Client: The target is chloroplastic FAD synthetase 1 (RIBF1) from Arabidopsis thaliana.

Target sequence: AEGLSPVAGGIVALGKFDALHIGHRELAIQAARIGTPYLLSFVGLAEVLGWKPRAPIVAKCDRKRVLSSWASYCGNIAPVEFEIEFASVRHLNPQQFVEKLSRELRVCGVVAGENYRFGYRASGDASELVRLCKDFGISAYIINSVMDKNQVSVNTEEEDSKSKERGQVSSTRVRHALAAGDVRYVTELLGRPHRVISRTRTQDLTSKRGRISLQTSSLLNLPPGNGVYKACSLIVGDKHPISCKVIVDTSNLYIETEEERFHNSDESQEFQLLGIEFG

Starting nanobody: ELQLVESGGGLVQAGGSLTVSCAASGFTFSDYAMGWSRQAPGKERELVAAITSEGSTYYADTVKGRFTISRDNAKNTLYLQMNSLKPEDTAMYYCAAKPSYWGFDLSDDFDYWGQGTQVTVSG

Structure prediction before any mutation:
Amino acid sequence: AEGLSPVAGGIVALGKFDALHIGHRELAIQAARIGTPYLLSFVGLAEVLGWKPRAPIVAKCDRKRVLSSWASYCGNIAPVEFEIEFASVRHLNPQQFVEKLSRELRVCGVVAGENYRFGYRASGDASELVRLCKDFGISAYIINSVMDKNQVSVNTEEEDSKSKERGQVSSTRVRHALAAGDVRYVTELLGRPHRVISRTRTQDLTSKRGRISLQTSSLLNLPPGNGVYKACSLIVGDKHPISCKVIVDTSNLYIETEEERFHNSDESQEFQLLGIEFG
Amino acid sequence: ELQLVESGGGLVQAGGSLTVSCAASGFTFSDYAMGWSRQAPGKERELVAAITSEGSTYYADTVKGRFTISRDNAKNTLYLQMNSLKPEDTAMYYCAAKPSYWGFDLSDDFDYWGQGTQVTVSG
């Protein structure tokens, strides 16, 4: 092959990891119990499939921070994300994909959810993954779906209590919760506060009477729906988080804080990454 | 551009049956997994059923045995046959699509949605 692959000898979690939600985290945890954990992600799907690009749930530049936060769950080894161009695998059948994992990528094992599909036209399922991995000398572990147990049940009793599940934790559920502005529920689904990243001109970081105004077009990932969010944190570089109120509308995001004097430690940079945590 | 247009919703008595359909255009239908989600007032959107391009199915426990998802790849049409309908099945039903390729959980991350068709079960 082209030398040692970055995931050689590792345990690779298989899936589509756009949200890095608690279900995705569970796959990483199980991989870490077996060996060195990796997430195998595909890039270029929208281009190959001809579909309209969507704002990602997690900004690409923020993914490593999220994965590093999983280290405590993963035996103090943060999982590493390995990206594959989707165009290079699009037409592989299930056997050809498992062959690639074994012979090209040299993985020792895989972890996948029970509803995982793979291969051209999603022709492979979890049981076929196990069978093919055995044929190619790769260990395969199928993990039960993580269920969303935070049910909004009113003053509930036993049979209609809040213990009933609302279904599977999913990226779709995260997107709907974000659109609804339900950042508390988003935090439960993600296992962390939602962080929005803006690539902001340094000159725009100067507070004008306690308000910073950003265009939504400067955001690198999906904000919550229009509304007012009172318990937010502003993160500028390595500095201590600053408490703030955030107002989101269709075109703009307004950040209100008492700190009119916060500054960029490097005024020569034209742009900075600004983090906004909701909830 | 990809379009999903639902039809066939309406009012039906409890215990009755109804078929909703979804006409798809603007993409190669046989390359996509398809699904039906529903949302009742005040409730979270719930995936009801899904079907791969090869015909494998998923059903939510709340509808197993009563609902049947099917697709006609020649007509670019998705169907949901709903039998033994209950008042709690009342919801807006949305057609959904996602690519049948790689790396996804069938019940996760649908990418395209229709406008929905209302199903109301009285009684």
């Amino acid at each position: 092959a082209e030398g040692l692959s970055p995931v050689a000898g590792g345990i690779v979690a298989l899936g589509k990891f756009d949200a890095l939600h608690i279900g995705h985290r569970e796959l990483a945890i199980q991989a870490a119990r077996i060996g060195t954990p990796y997430l195998l992600s595909f890039v270029g799907l929208a281009e190959v499939l001809g579909w309209k690009p969507r704002a990602p749930i997690v900004a690409k530049c923020d993914r490593k921070r999220v994965l590093s936060s999983w280290a405590s769950y993963c035996g103090n080894i943060a999982p590493v994300e390995f990206e594959i161009e989707f165009a290079s695998v699009r037409h592989l059948n299930p056997q050809q994909f498992v062959e690639k994992l074994s012979r090209e990528l040299r993985v020792c094992g895989v972890v996948a959810g029970e509803n995982y599909r793979f291969g051209y036209r999603a022709s492979g399922d979890a049981s076929e993954l196990v069978r093919l991995c055995k044929d190619f000398g790769i260990s395969a572990y199928i993990i039960n779906s993580v269920m969303d147990k935070n049910q909004v049940s009113v003053n509930t009793e036993e049979e209609d209590s809040k213990s009933k599940e609302r279904g599977q934790v999913s990226s779709t559920r995260v997107r709907h919760a974000l659109a609804a502005g339900d950042v508390r529920y988003v935090t439960e689904l993600l296992g962390r506060p939602h962080r929005v990243i803006s690539r902001t001109r340094t000159q725009d970081l100067t507070s004008k009477r306690g308000r910073i105004s950003l265009q939504t077009s400067s955001l690198l990932n999906l904000p919550p729906g229009n509304g007012v969010y009172k318990a937010c944190s502003l993160i500028v570089g390595d500095k201590h988080p600053i408490s703030c109120k955030v107002i989101v509308d269709t075109s703009n995001l307004y950040i209100e804080t008492e700190e009119e004097r916060f500054h960029n430690s490097d005024e020569s940079q034209e742009f900075q990454l600004l983090g906004i945590e909701f909830g | 551009e990809l379009q999903l247009v639902e039809s066939g919703g309406g009012l039906v008595q409890a215990g009755g049956s109804l078929t909703v359909s979804c006409a798809a255009s603007g993409f190669t239908f046989s390359d996509y997994a398809m699904g039906w989600s529903r949302q009742a007032p005040g409730k979270e959107r719930e995936l009801v059923a899904a079907i791969t391009s090869e015909g494998s199915t998923y059903y939510a426990d709340t509808v197993k045995g009563r609902f049947t998802i099917s697709r006609d790849n020649a007509k670019n049409t998705l169907y949901l046959q709903m039998n033994s309908l209950k008042p709690e099945d009342t919801a807006m039903y949305y057609c959904a699509a996602k690519p049948s390729y790689w790396g996804f959980d069938l019940s996760d991350d649908f990418d395209y949605w229709g406008q929905g068709t209302q199903v109301t079960v009285s009684g």

Consultant: Every structure and binding outcome here comes from computation rather than experiment.

Client: Numbering sequentially along each chain, binder Ser100 touches target Arg121 and Ala122, while binder Ser107 hydrogen-bonds to target Gln168. Is predicted binding tighter or looser after S100Y/S107K?

Consultant: Neither, really, so the starting design remains the parent. The binder shifts, its tyrosine resting on target Arg121 and Ala122 and its lysine grazing target Glu165. New hydrogen bonds elsewhere may offset those lost.

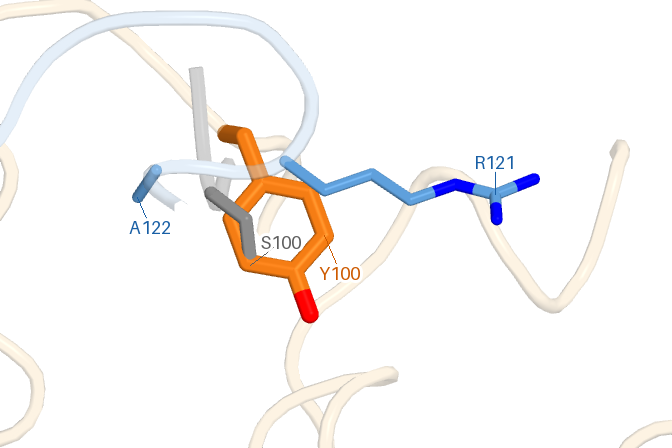
S100Y beside target Arg121 and Ala122, with the old side chain gray, the new one orange and target residues blue. Here and below, any dashes link polar atoms that lie close in one sampled model; a bond that most other predictions lack is treated as absent in the text.

Client: Binder Asp31 forms a salt bridge with target Arg121, binder Glu54 leans on that arginine, and binder Ala50 has no stable contact. What does D31Y/A50T/E54G do to predicted binding?

Consultant: It weakens binding, and the parent stays. The mutant cannot be placed reliably, so contacts cannot explain the loss.

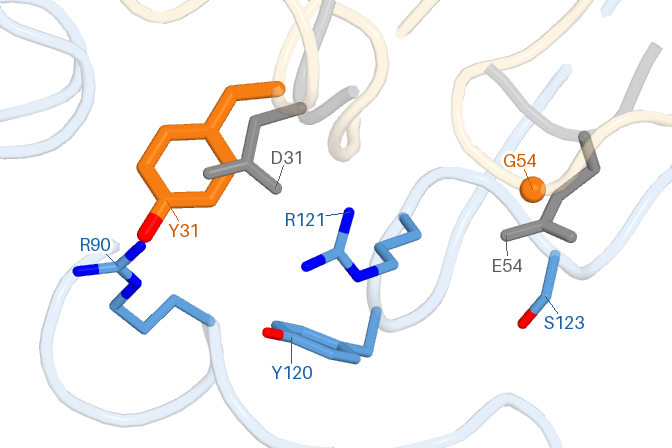
E54G and D31Y with target Arg90, Tyr120, Arg121 and Ser123.

Client: Binder Glu54 and Ser100 both lie against target Arg121. Characterise the modelled effect of E54G/S100T.

Consultant: Favourable: predicted binding improves, making this the parent. The glycine forms a backbone hydrogen bond with target Arg121, and the threonine keeps the packing there. Binder Thr52 gains bonds to the backbone of target Arg121 and Ala122. Removing a side chain may let CDR2 settle closer, though neither substitution is isolated.

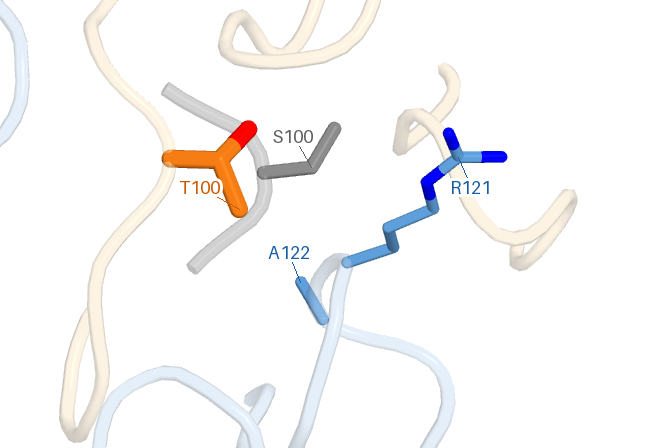
S100T with target Arg121 and Ala122.

Client: Binder Ser30 grazes target Arg121. In CDR3, Pro99 touches target Trp51, Phe104 target Arg117 and Ala122, and Ser107 target Asn115 and Gln168. Would S30Q/P99L/F104L/S107Y strengthen the grip?

Consultant: No, the predicted grip is far weaker, so the parent stands. No dependable arrangement emerges. Losing proline's rigidity or phenylalanine's packing could unsettle the loop, but that is conjecture.

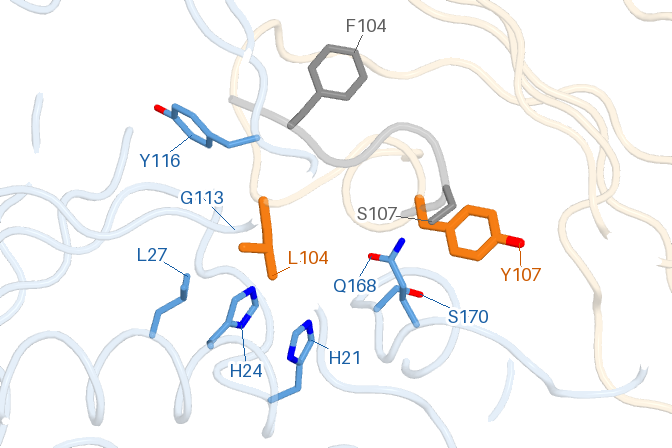
F104L and S107Y, with the old binder overlaid on the new pose, near target His21, Tyr116, Gln168 and Ser170.

Client: Binder Trp102 nestles among target Phe42, Phe86, Val89 and Phe97, and binder Phe104 lies on target Arg117 and Ala122. Binder Asp108 bonds to target Ser170, Ser171 and Thr172, while binder Asp111 pairs with target Arg54. Is W102M/F104D/D108S/D111Y predicted to bind more strongly?

Consultant: No, it appears slightly weaker and is dropped. Methionine occupies the hydrophobic pocket but misses target Phe86, the new aspartate retains a backbone bond to target Arg117, and serine bonds to target Ser171. Tyrosine trades the salt bridge for packing and a bond to target Lys16. Such partial replacements may limit the cost.

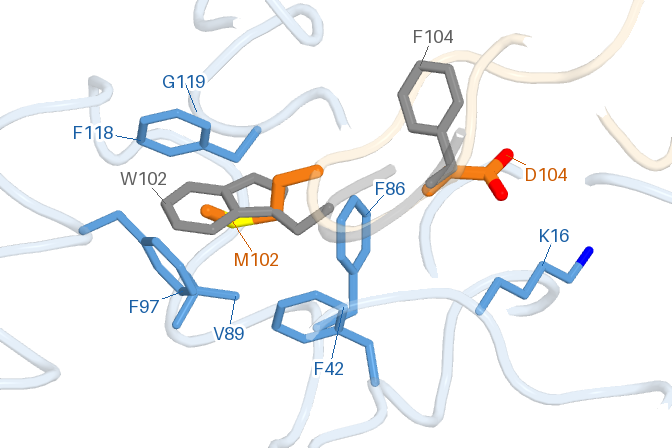
W102M and F104D with target Lys16, Phe42, Phe86, Val89 and Phe97.

Client: Binder Thr100 touches target Arg121, and binder Asp108 bonds to target Ser170 through Thr172. Tighter or looser after T100S/D108E?

Consultant: Neither, by prediction, and the parent is unchanged. Serine only brushes target Trp51, while glutamate rests on target Ser170 without aspartate's hydrogen bonds, suggesting those are dispensable.

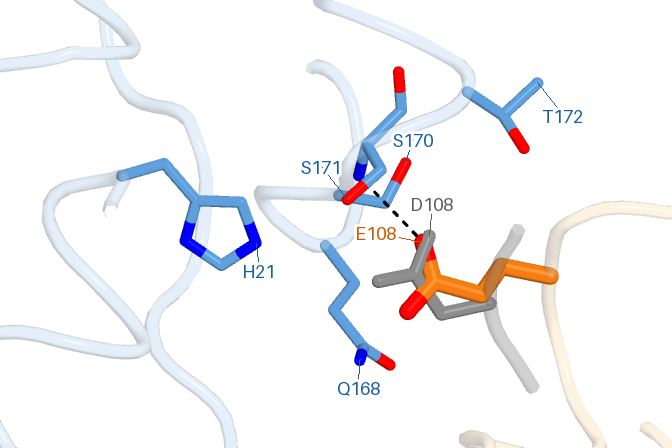
D108E with target Ser170, Ser171 and Thr172.

Client: Binder Ser30 grazes target Arg121, and binder Asp31 now pairs with target Arg90. Binder Thr100 and Asp108 sit as before. What does S30D/D31Y/T100N/D108E do to binding?

Consultant: It greatly strengthens predicted binding, and this mutant becomes the parent. Binder Asp30 forms a salt bridge with target Arg121, while binder Tyr31 covers target Leu49 and Trp51 and hydrogen-bonds to target Arg90. Asparagine bonds to target Lys16, glutamate touches target Ser170, and binder Asp109 gains a salt bridge with target Arg173. Charge pairing plus aromatic packing plausibly helps, but D31Y also appeared in a losing mutant, so context seems to matter.

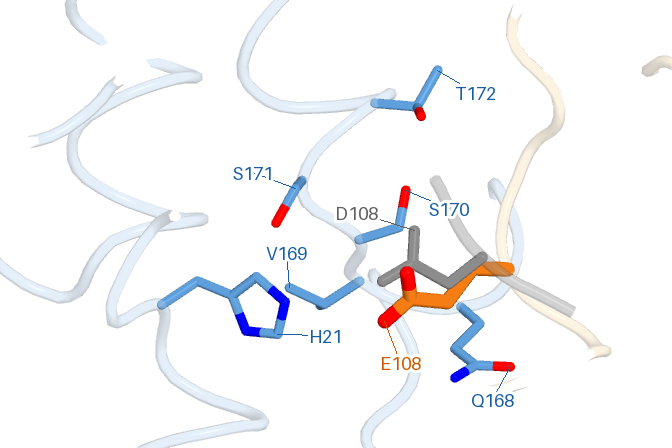
D108E with target Gln168, Val169, Ser170, Ser171 and Thr172.

Client: Binder Gly35 has no lasting contact, while binder Leu106 touches target Arg117 and shares a backbone bond with target Asn115. Characterise the effect of G35S/L106I.

Consultant: Neutral: computed binding is essentially unaltered, so the parent stays. Serine finds no partner and isoleucine preserves both contacts, as might be expected of a similar hydrophobic side chain.

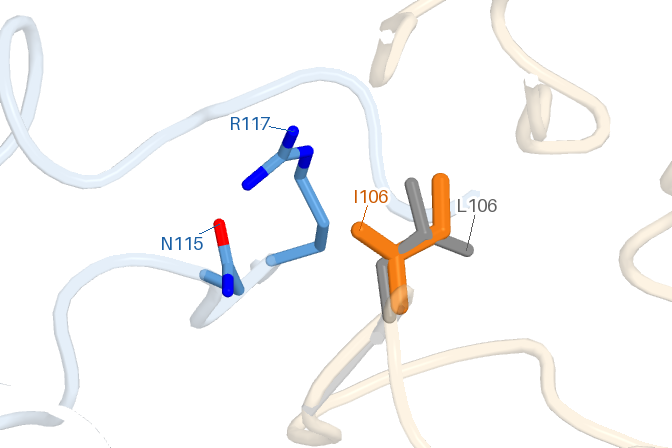
L106I with target Asn115 and Arg117.

Client: Binder Asn100 bonds to target Lys16, binder Ser107 to target Asn115 and Gln168, and binder Gly35 to nothing on the target. Would G35S/N100D/S107T strengthen the grip?

Consultant: No, it sharply weakens the modelled grip and is discarded. Those hydrogen bonds disappear and the binder shifts, losing its Asp30 salt bridge and its Tyr31 packing against target Leu49 and Trp51. Small CDR3 changes may thus disturb CDR1, though blame cannot be assigned singly.

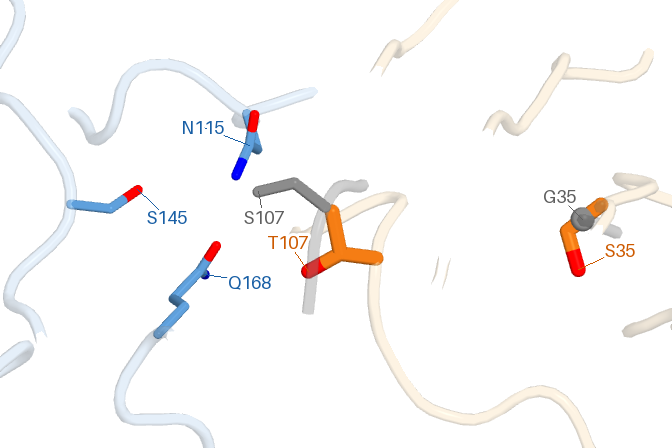
S107T and G35S with target Asn115, Ser145 and Gln168.

Client: Binder Asn100 bonds to target Lys16, and binder Glu108 rests on target Ser170. Is N100S/E108Y predicted to bind more strongly?

Consultant: No, it appears to bind far more weakly, and the parent holds. Serine skims target Trp51, tyrosine has no stable partner, and binder Thr52 loses target Arg117 and Ala122. Serine was tolerated at binder position 100 earlier, so the bulky, uncharged tyrosine is the likelier cause.

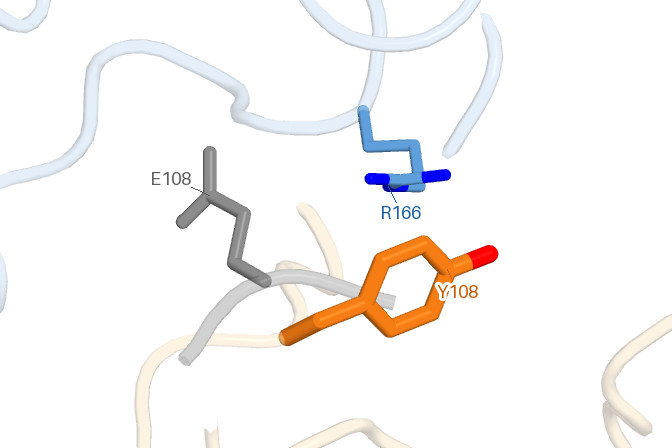
E108Y, with the old binder overlaid on the new pose, near target Arg166.

Client: Binder Lys98 bonds to target Thr172, binder Asn100 to target Lys16, and binder Leu106 meets target Asn115 and Arg117. Tighter or looser after K98Q/N100S/L106I?

Consultant: Slightly tighter in the prediction, so this becomes the parent. Glutamine and serine give up those hydrogen bonds, while isoleucine adds packing against target Asn115. Since L106I brought no gain alongside G35S, the contacts do not clearly explain this one.

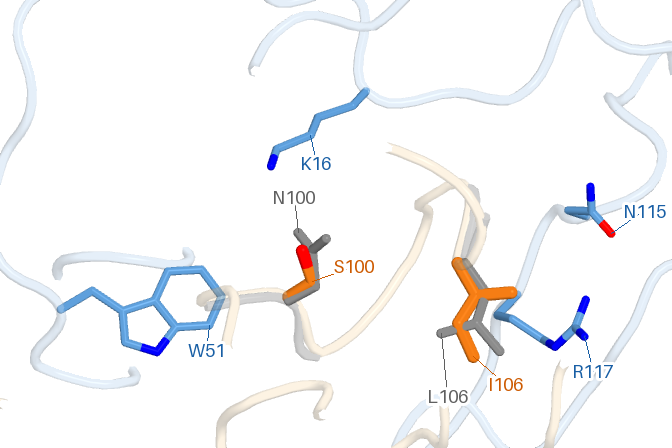
L106I and N100S with target Lys16, Trp51, Asn115 and Arg117.

Client: Binder Tyr58 leans on target Asn115, and binder Gln98 has no regular partner. What does Y58W/Q98K do to binding?

Consultant: Nothing notable; predicted binding holds steady and the parent remains. Tryptophan only brushes target Asn115 and Arg117, and lysine does not recover its earlier bond. Neither position seems to contribute much.

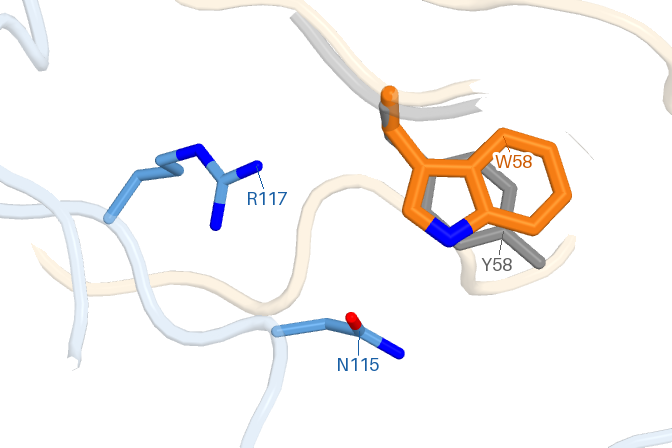
Y58W with target Asn115 and Arg117.

Client: Binder Thr28, Gly35 and Gln98 all lack persistent target contacts. Characterise the effect of T28D/G35S/Q98K.

Consultant: Neutral: expected binding is about the same, and the parent is kept. None of the replacements engages the target steadily, which probably explains it.

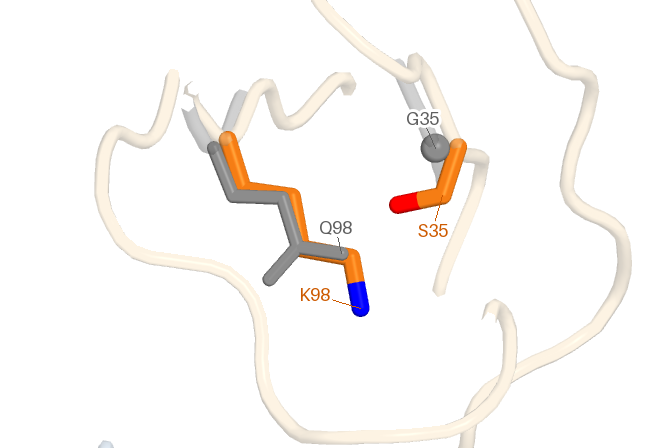
Q98K and G35S, with no target residue near enough to draw.

Client: With binder Gly35 making no stable contact, would G35S alone strengthen the grip?

Consultant: No, predicted binding stays roughly where it was, probably because serine also finds no partner. The substitution is not kept.

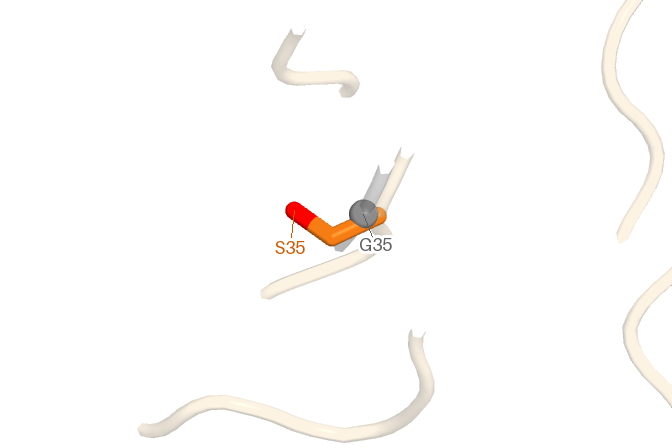
G35S, with no target residue near enough to draw.

Client: Which design is best overall?

Consultant: The one carrying S30D/D31Y/E54G/K98Q/L106I/D108E, with position 100 back at serine. It is predicted to bind far better than the start, through a confidently modelled interface.

Final nanobody: ELQLVESGGGLVQAGGSLTVSCAASGFTFDYYAMGWSRQAPGKERELVAAITSGGSTYYADTVKGRFTISRDNAKNTLYLQMNSLKPEDTAMYYCAAQPSYWGFDISEDFDYWGQGTQVTVSG

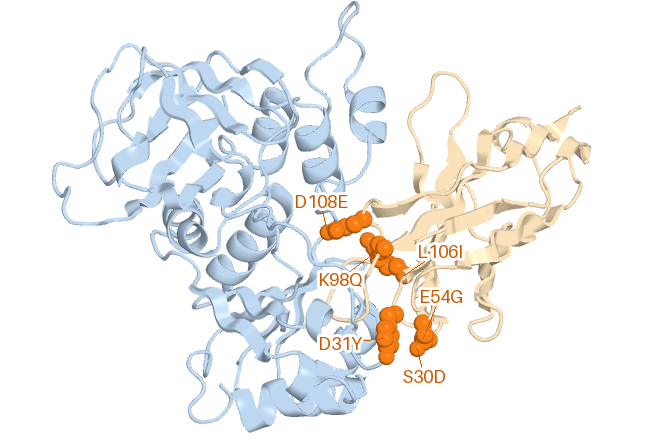
The whole final complex, with the target pale blue, the binder pale orange and side chains that differ from the start as orange spheres.

Client: What does this target want from a binder?

Consultant: The predictions favour an aromatic core with acidic residues around it. Binder Trp102 fills the pocket lined by target Phe42, Phe86, Val89 and Phe97, binder Tyr31 and Tyr101 meet target Leu49 and Trp51, and binder Phe104 and Ile106 lie against target Arg117. Binder Asp30, Asp109 and Asp111 pair with target Arg121, Arg173 and Arg54, respectively.

They also favour small residues at close approaches: binder Gly54 against the backbone of target Arg121, and binder Ser107 bonding to target Asn115 and Gln168. Binder position 100 accepts serine, threonine or asparagine, and 108 either acidic residue, while substitutions at 28, 35 and 58 offer little. Because these mostly changed in groups, the cautions are tentative, but the predictions argue against aspartate at 100, threonine or tyrosine at 107, tyrosine at 108, and stripping the aromatic rings from CDR3.